# Reshaping a minibinder for spermine/spermidine acetyltransferase

The target is a bacterial spermine/spermidine acetyltransferase, an enzyme that acetylates polyamines. The binding site spans helices with exposed hydrophobic side chains, plus neighboring loops and strands rich in charge.

Target sequence: MSKSDLEVTLREITKENWRDILRLKVAPHQEQFVASNAMSIAEAHFNPEVAWFRAIYAGDVAVGFLMLEDNVAQQEYFLWRFMIDEKYQGCGYGQKALELFFAHLKTRPGADAVETSCVPAEGGPCPFYEKMGFVYTGKEEDGELVMRREL

Starting binder, 93 residues: VFNLAAVRDPGSPLYLFGRLWQRLAEVEASSSSSSSSAAARRRAVRILWGRLIESAEAFEAYKTLEDRLIETDDDAERRRIARELAALLSSLQ

Here is the predicted structure of the unmutated complex.
């Protein structure tokens, strides 16, 4: 079975799998675009009201991580962190994971769009987000271009 | 609120790591505004991470310490690693 045929799922991070998730690494040249998963989960610790995160699995293999700023109080939704481990990139897992993520967002109060931001540098994630239906808003925050996707 | 129990357990290495980063992010955020909103803290984390990766020596040390923290089951070792991380990251501010 090819890697591209594996079922992609979003799973909770537990006492049984957290090391598997924290061991996932992007390529060295991608480290400027996303904090480590350990850092992201630590950040979620001091933002419990809005932090929502999941492990990305392909079959039974942990391949990535995503985190949402789930601001129900303001009905504002932001793709906070998104990574696929270097070994598993180019297999369609990121696209499938974001499709599941968008489906989840449709269940959230008043969720008609989601935003994210990206550094416009070579090798960064901006082109991937465009492919996934995000469009540039014209806003820039601290060197990152703000993008928005209708749900 | 699907945070891991390990992250919220005061004895957990993830808790200690979280408290370290929270403190650093709060200090950095206060330097740019009086607000400590989630957006301000997110910006502060991005700034600190950027400073970290600009120094190859600092970033390699950080990655080694982070990996050791993830892999150890010894509480005394975890506390030593947390202190080393605190010293390293504080030098970036």
């Amino acid at each position: 079975m090819s890697k591209s045929d594996l079922e992609v799922t979003l799973r909770e991070i537990t006492k049984e799998n957290w090391r598997d998730i924290l061991r996932l690494k992007v390529a060295p040249h991608q480290e400027q675009f996303v904090a480590s998963n350990a850092m992201s989960i630590a950040e979620a610790h001091f933002n419990p009201e809005v932090a929502w995160f999941r492990a990305i699995y392909a079959g039974d293999v942990a391949v990535g991580f995503l985190m949402l700023e789930d601001n129900v109080a303001q009905q504002e939704y932001f793709l906070w962190r998104f990574m696929i481990d270097e070994k598993y990139q180019g297999c369609g897992y990121g696209q499938k994971a974001l499709e599941l993520f968008f489906a989840h967002l449709k269940t959230r109060p008043g969720a008609d769009a989601v935003e994210t931001s990206c550094v416009p540098a070579e090798g960064g994630p901006c082109p991937f987000y465009e492919k996934m239906g995000f469009v540039y808003t014209g806003k820039e925050e601290d060197g990152e271009l703000v993008m928005r996707r209708e749900l | 609120v699907f945070n891991l129990a390990a992250v919220r357990d005061p004895g957990s290495p993830l808790y200690l790591f979280g408290r370290l980063w929270q403190r650093l992010a709060e200090v950095e955020a206060s330097s740019s505004s009086s607000s400590s909103s989630a957006a301000a803290r997110r910006r502060a984390v991005r700034i600190l991470w950027g400073r970290l990766i600009e120094s190859a020596e600092a970033f390699e040390a950080y990655k080694t310490l982070e990996d050791r923290l993830i892999e150890t089951d010894d509480d005394a070792e975890r506390r030593r690693i947390a202190r080393e991380l605190a010293a390293l990251l504080s030098s970036l501010q």

Nothing here is measured: every structure and outcome is a prediction. Each mutant is compared with the baseline, the best design so far. Replacements are always in the binder.

## R8S + Q22M

Let's talk about R8S + Q22M. Binder R8 has no steady contact, while Q22 rests on target F46. Predicted binding hardly changes, and the baseline stays. S8 grazes target H45, and M22 adds target E43, but binder R41 leaves F46, perhaps offsetting the gain.

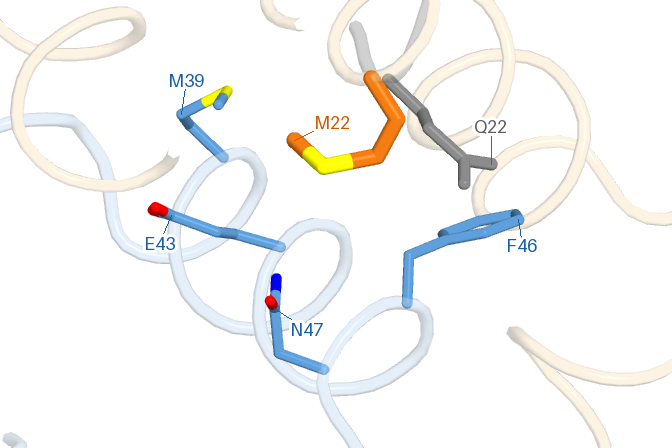
Q22M with target M39, E43 and F46; in close-ups, old side chains are gray, new ones orange and target residues blue. Dashes in these pictures mark polar contacts in a single prediction; the text follows the consensus of the predictions, so the two can differ.

## V7L + A38V + G50R

Binder V7 lies against target H45, A38 grazes target N47, and G50 has no steady partner. If you make these replacements, predicted binding stays about level, so none is kept. L7 holds the same contact, V38 meets target V50, E69 and W80, and R50 reaches target D142 and E144. The added contacts bring no clear benefit.

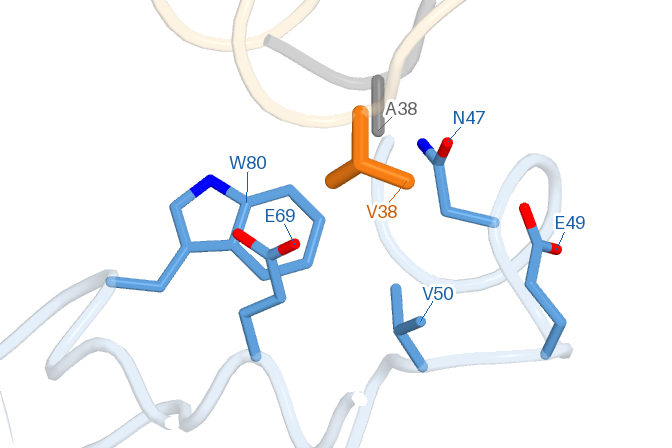
A38V with target V50, E69 and W80.

## E66N + E71G

Binder E66 forms a salt bridge with target K25, hydrogen-bonds to S36 and touches A38; binder E71 pairs with target R23. This mutant seems to hurt predicted binding badly, and no reliable pose emerges. Removing acids that face positive charges is a plausible cause.

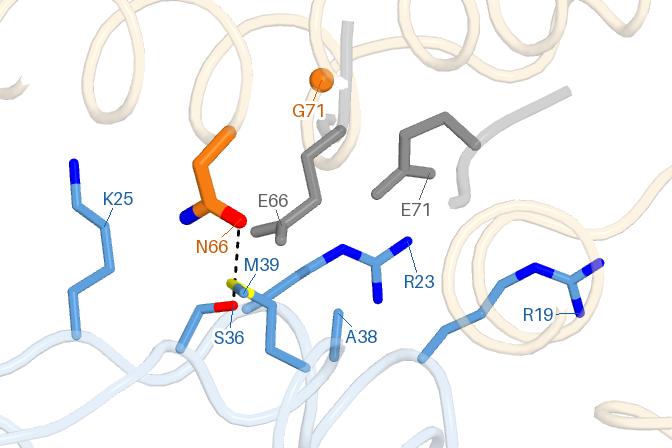
E66N + E71G with target R23, K25 and S36.

## V7A + R8K + R19Y

Next comes V7A + R8K + R19Y. Binder V7 rests on target H45, which binder R19 only brushes; R8 has no steady contact. The mutant is predicted to weaken binding. Y19 finds target F46, but A7 loses H45, the pose shifts, and binder L14 leaves target W18. A looser grip by the binder's opening loop may be responsible.

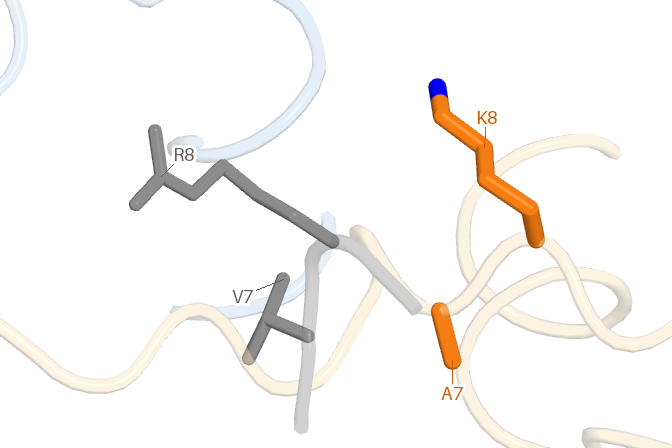
V7A + R8K, with the old binder laid onto the new pose and no target residue close enough to draw.

## G18L + A38D + D73Y

Binder G18 skims target A42 and F46, binder A38 grazes target N47, and D73 pairs with target R19. Make these replacements and predicted binding drops sharply. L18 settles against A42 and F46, but D38 puts negative charge beside target E69, and Y73 trades its salt bridge for a hydrogen bond and packing. The charge changes may outweigh the extra contact.

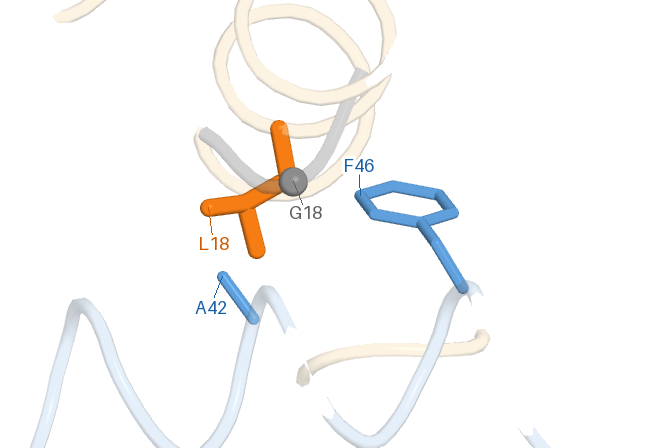
G18L with target A42 and F46.

## Y62K + R78E

Binder Y62 lightly touches target S36 and M39, and R78 sits near the like-charged target R19. The pair appears very damaging to predicted binding, leaving no trustworthy pose. The contacts don't explain this, since E78 might be expected to relieve repulsion.

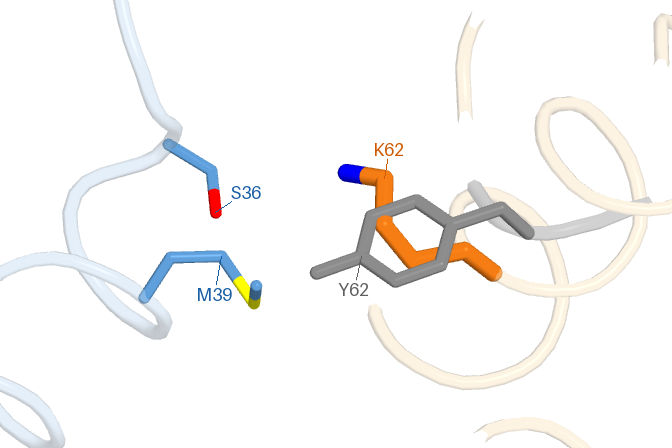
Y62K with target S36 and M39.

## F17M + G18A

Consider F17M + G18A, in the binder's first helix. F17 lies on target A38 and A42, while G18 skims target A42 and F46. The pair is predicted to help binding and becomes the baseline. M17 keeps only A38, while A18 meets target A42 and H45. Alanine may fill a small gap and steady the helix, though neither replacement is tested alone.

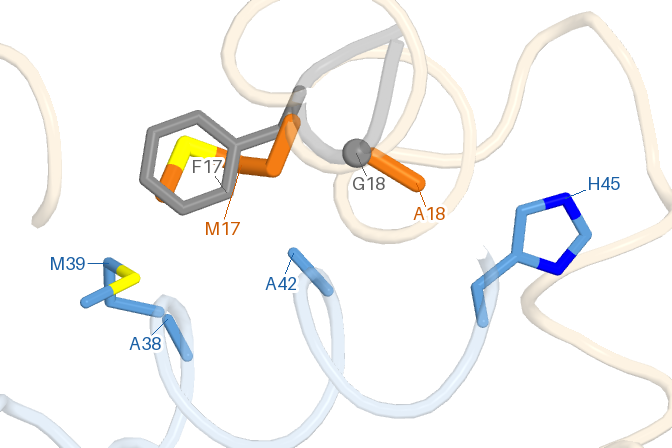
F17M + G18A with target A38, A42 and H45.

## A6S + M17F + G50R

Binder A6 brushes target W18, M17 touches target A38, and G50 has no steady partner. If you make these replacements, predicted binding goes up, and all are carried forward alongside A18.

S6 has no steady contact, but the restored F17 covers target A38, M39 and A42. R50 hydrogen-bonds to the backbone of target D142 and forms a salt bridge with E144. A broad ring on a hydrophobic surface and a positive charge among acids both make sense. Still, G50R brought no gain in its earlier combination, so the credit cannot be assigned.

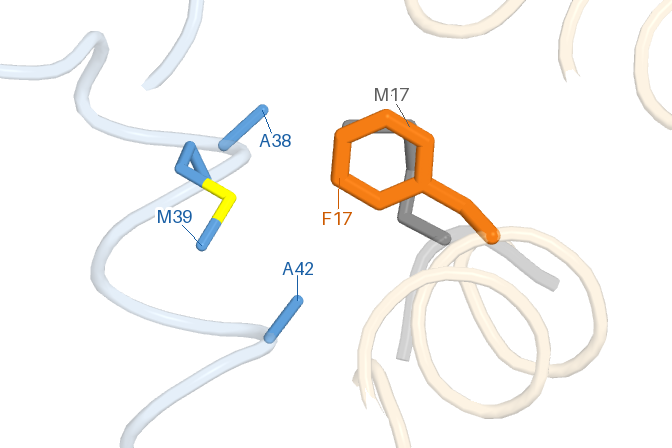
M17F with target A38, M39 and A42.

## Q22E + K63R

Binder Q22 rests on target F46, and K63 pairs with target E31. This mutant looks much worse for predicted binding and is dropped. Both contacts survive, but R63 approaches the positive target K25, and E22 places a charge against a hydrophobic ring. Either could be costly.

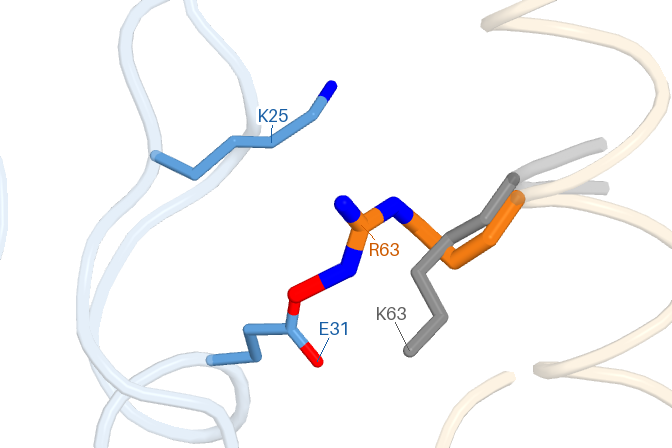
K63R with target K25 and E31.

## A38S + W49S + R50G

Now take A38S + W49S + R50G. Binder A38 grazes target N47 and V50, W49 covers target A35 and M39, and R50 holds target D142 and E144. The mutant is predicted to hurt binding severely. S38 only brushes target F46, S49 loses A35, and G50 reaches nothing steadily. The second helix probably gives up both hydrophobic cover and charge pairing.

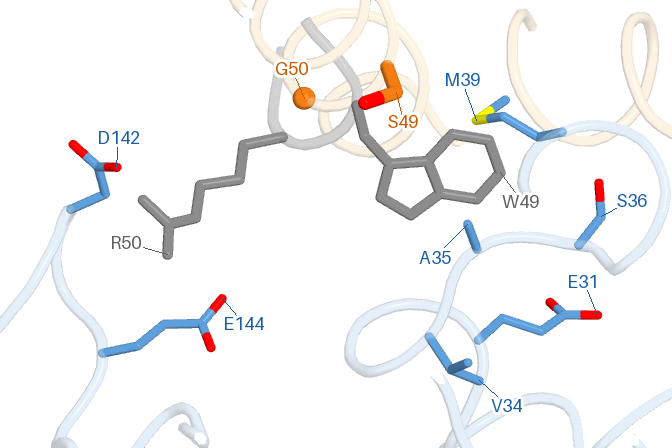
W49S + R50G with target A35, M39, D142 and E144.

## L4I + F17A + E71D

Binder L4 skims target H45, F17 spans target A38, M39 and A42, and E71 pairs with target R23. With these replacements, predicted binding falls steeply. I4 gains target W18, L22 and I41, and D71 keeps the salt bridge, but A17 loses steady contact. The missing ring is the likeliest cause.

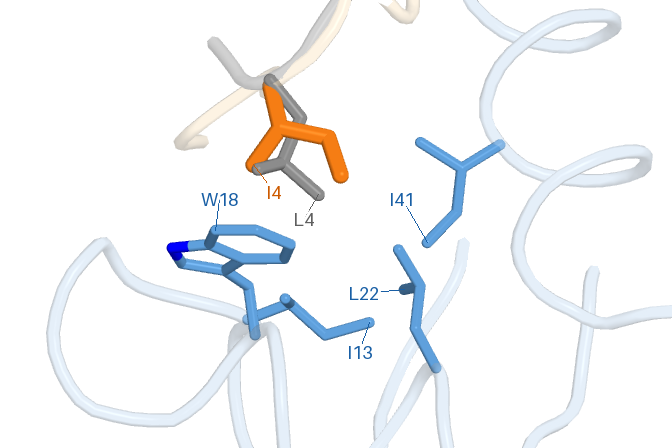
L4I with target W18, L22 and I41.

## F17H + R41A + I53L

Binder F17 covers the same patch, R41 bonds with target N47, E49 and the F46 backbone, and I53 touches target Q32. The combination seems to hurt predicted binding. L53 keeps Q32, but H17 merely brushes the patch and A41 loses those bonds. A smaller, more polar ring may suit this surface poorly, though the lost arginine could matter too.

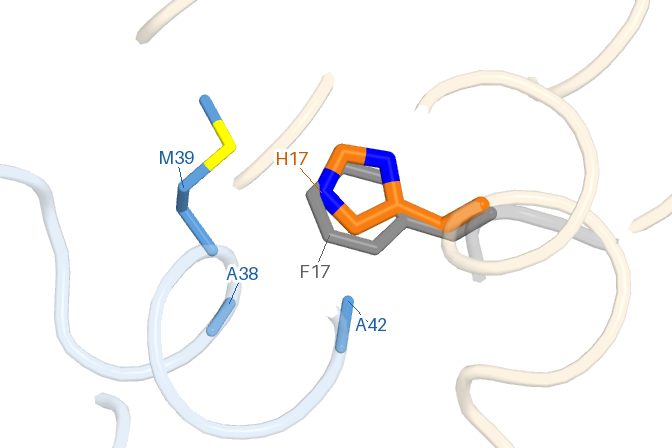
F17H with target A38, M39 and A42.

## N3T + F17K

Let's look at N3T + F17K. Binder N3 has no steady contact, while F17 sits on target A38, M39 and A42. Binding is predicted to suffer greatly. The pose shifts, T3 grazes target I13 and F53, and K17 retains only A38. Methionine had that same contact in an improved design, so lysine's charge may be the trouble.

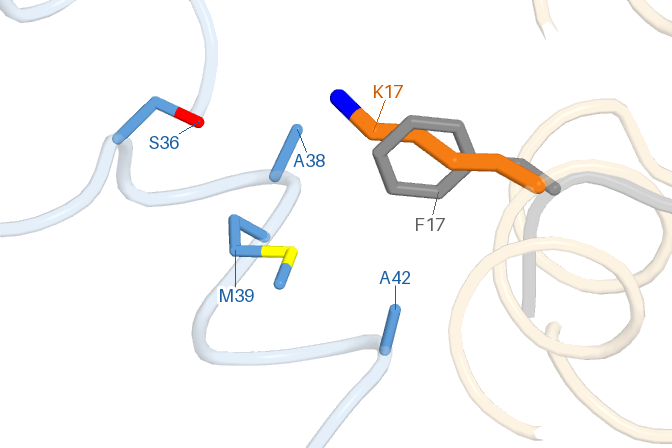
F17K with target A38, M39 and A42.

## N3D + W49L

Binder N3 lacks a steady partner, and W49 lies across target A35 and M39. If you replace both, predicted binding goes far down. D3 stays free, while L49 loses A35 and binder V45 slips off M39. Leucine, like serine earlier, appears too small to stand in for tryptophan.

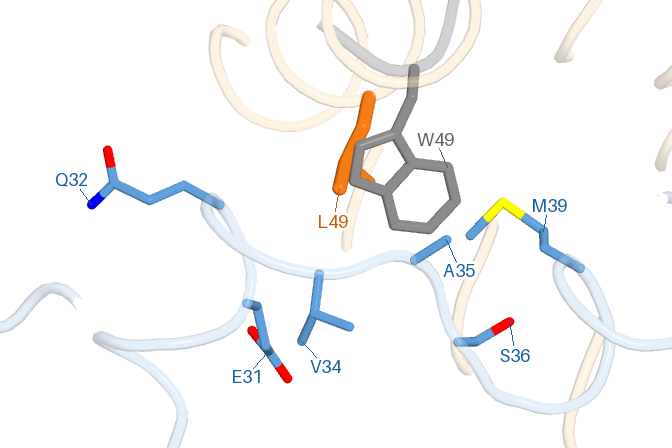
W49L with target A35 and M39.

## W21F + R23E

Binder W21 rests on target M39, and binder R23 has no steady contact. This pair appears to weaken predicted binding considerably. F21 adds target A42, E43 and F46, while E23 stays free. Binder A25 and V45 both leave F46, but the contacts don't clearly explain so large a loss.

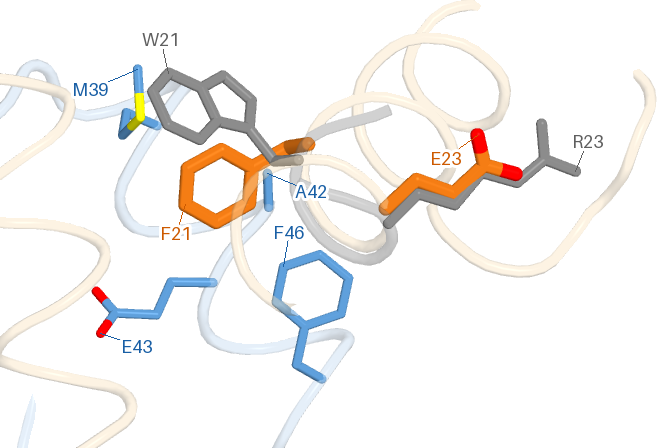
W21F + R23E with target M39, A42, E43 and F46.

## R43Y + E66R

Consider R43Y + E66R. Binder R43 forms a salt bridge with target D142, while E66 hydrogen-bonds to target S36 and touches A38. The mutant is predicted to hurt binding heavily, with no dependable pose. Losing the bridge and putting arginine near target K25 could both contribute.

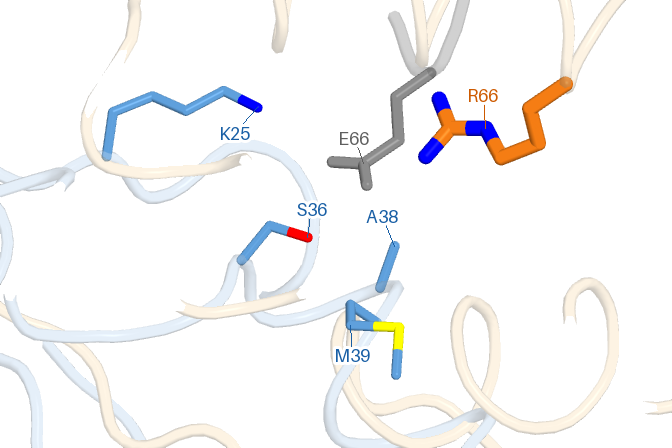
E66R, laid onto the earlier design's pose, with target K25, S36 and A38.

## L4V + A38G + R50M

Binder L4 skims target H45, A38 grazes target N47 and V50, and R50 holds target D142 and E144. Make these replacements and predicted binding goes down. V4 has no steady contact, G38 brushes target E69, and M50 only grazes target Q32. The lost charge pairing may matter, as may glycine loosening the helix.

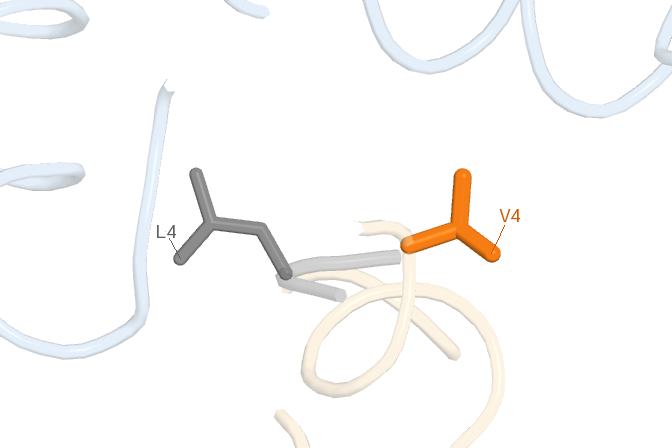
L4V, with the old binder laid onto the new pose and no target residue close enough to draw.

## What this target wants

The best design carries A6S + G18A + G50R. It is predicted to bind better than the start, with a confidently modelled interface.

Final binder: VFNLASVRDPGSPLYLFARLWQRLAEVEASSSSSSSSAAARRRAVRILWRRLIESAEAFEAYKTLEDRLIETDDDAERRRIARELAALLSSLQ

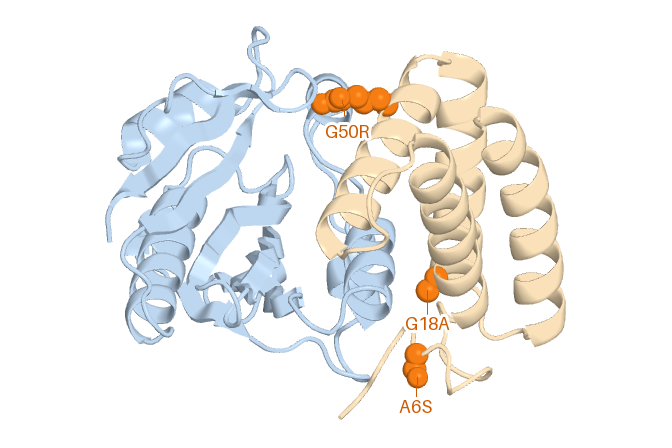
The final complex, with the target pale blue, the binder pale orange and side chains that differ from the start as orange spheres.

Because replacements come in groups, lessons about single positions are inferences. At the center, the predictions favor large hydrophobic side chains: binder F17, W21 and W49 surround target M39, supported by V45. Methionine is tolerated at binder position 17 alongside A18, whose small side chain fits against target A42.

Around that center, they favor complementary charges. Binder R41, R42, R43, R46 and R50 face the acidic target E49, E69, D142 and E144. Binder D67, E71 and D73 meet target K25, R23 and R19, respectively. Binder K63 pairs with target E31, and binder E66 hydrogen-bonds to target S36.

The predictions argue against shrinking binder W49, putting small or polar residues at position 17, removing the acid at position 66, and adding like charges beside target E69 or K25. Extra contacts alone do not ensure better predicted binding.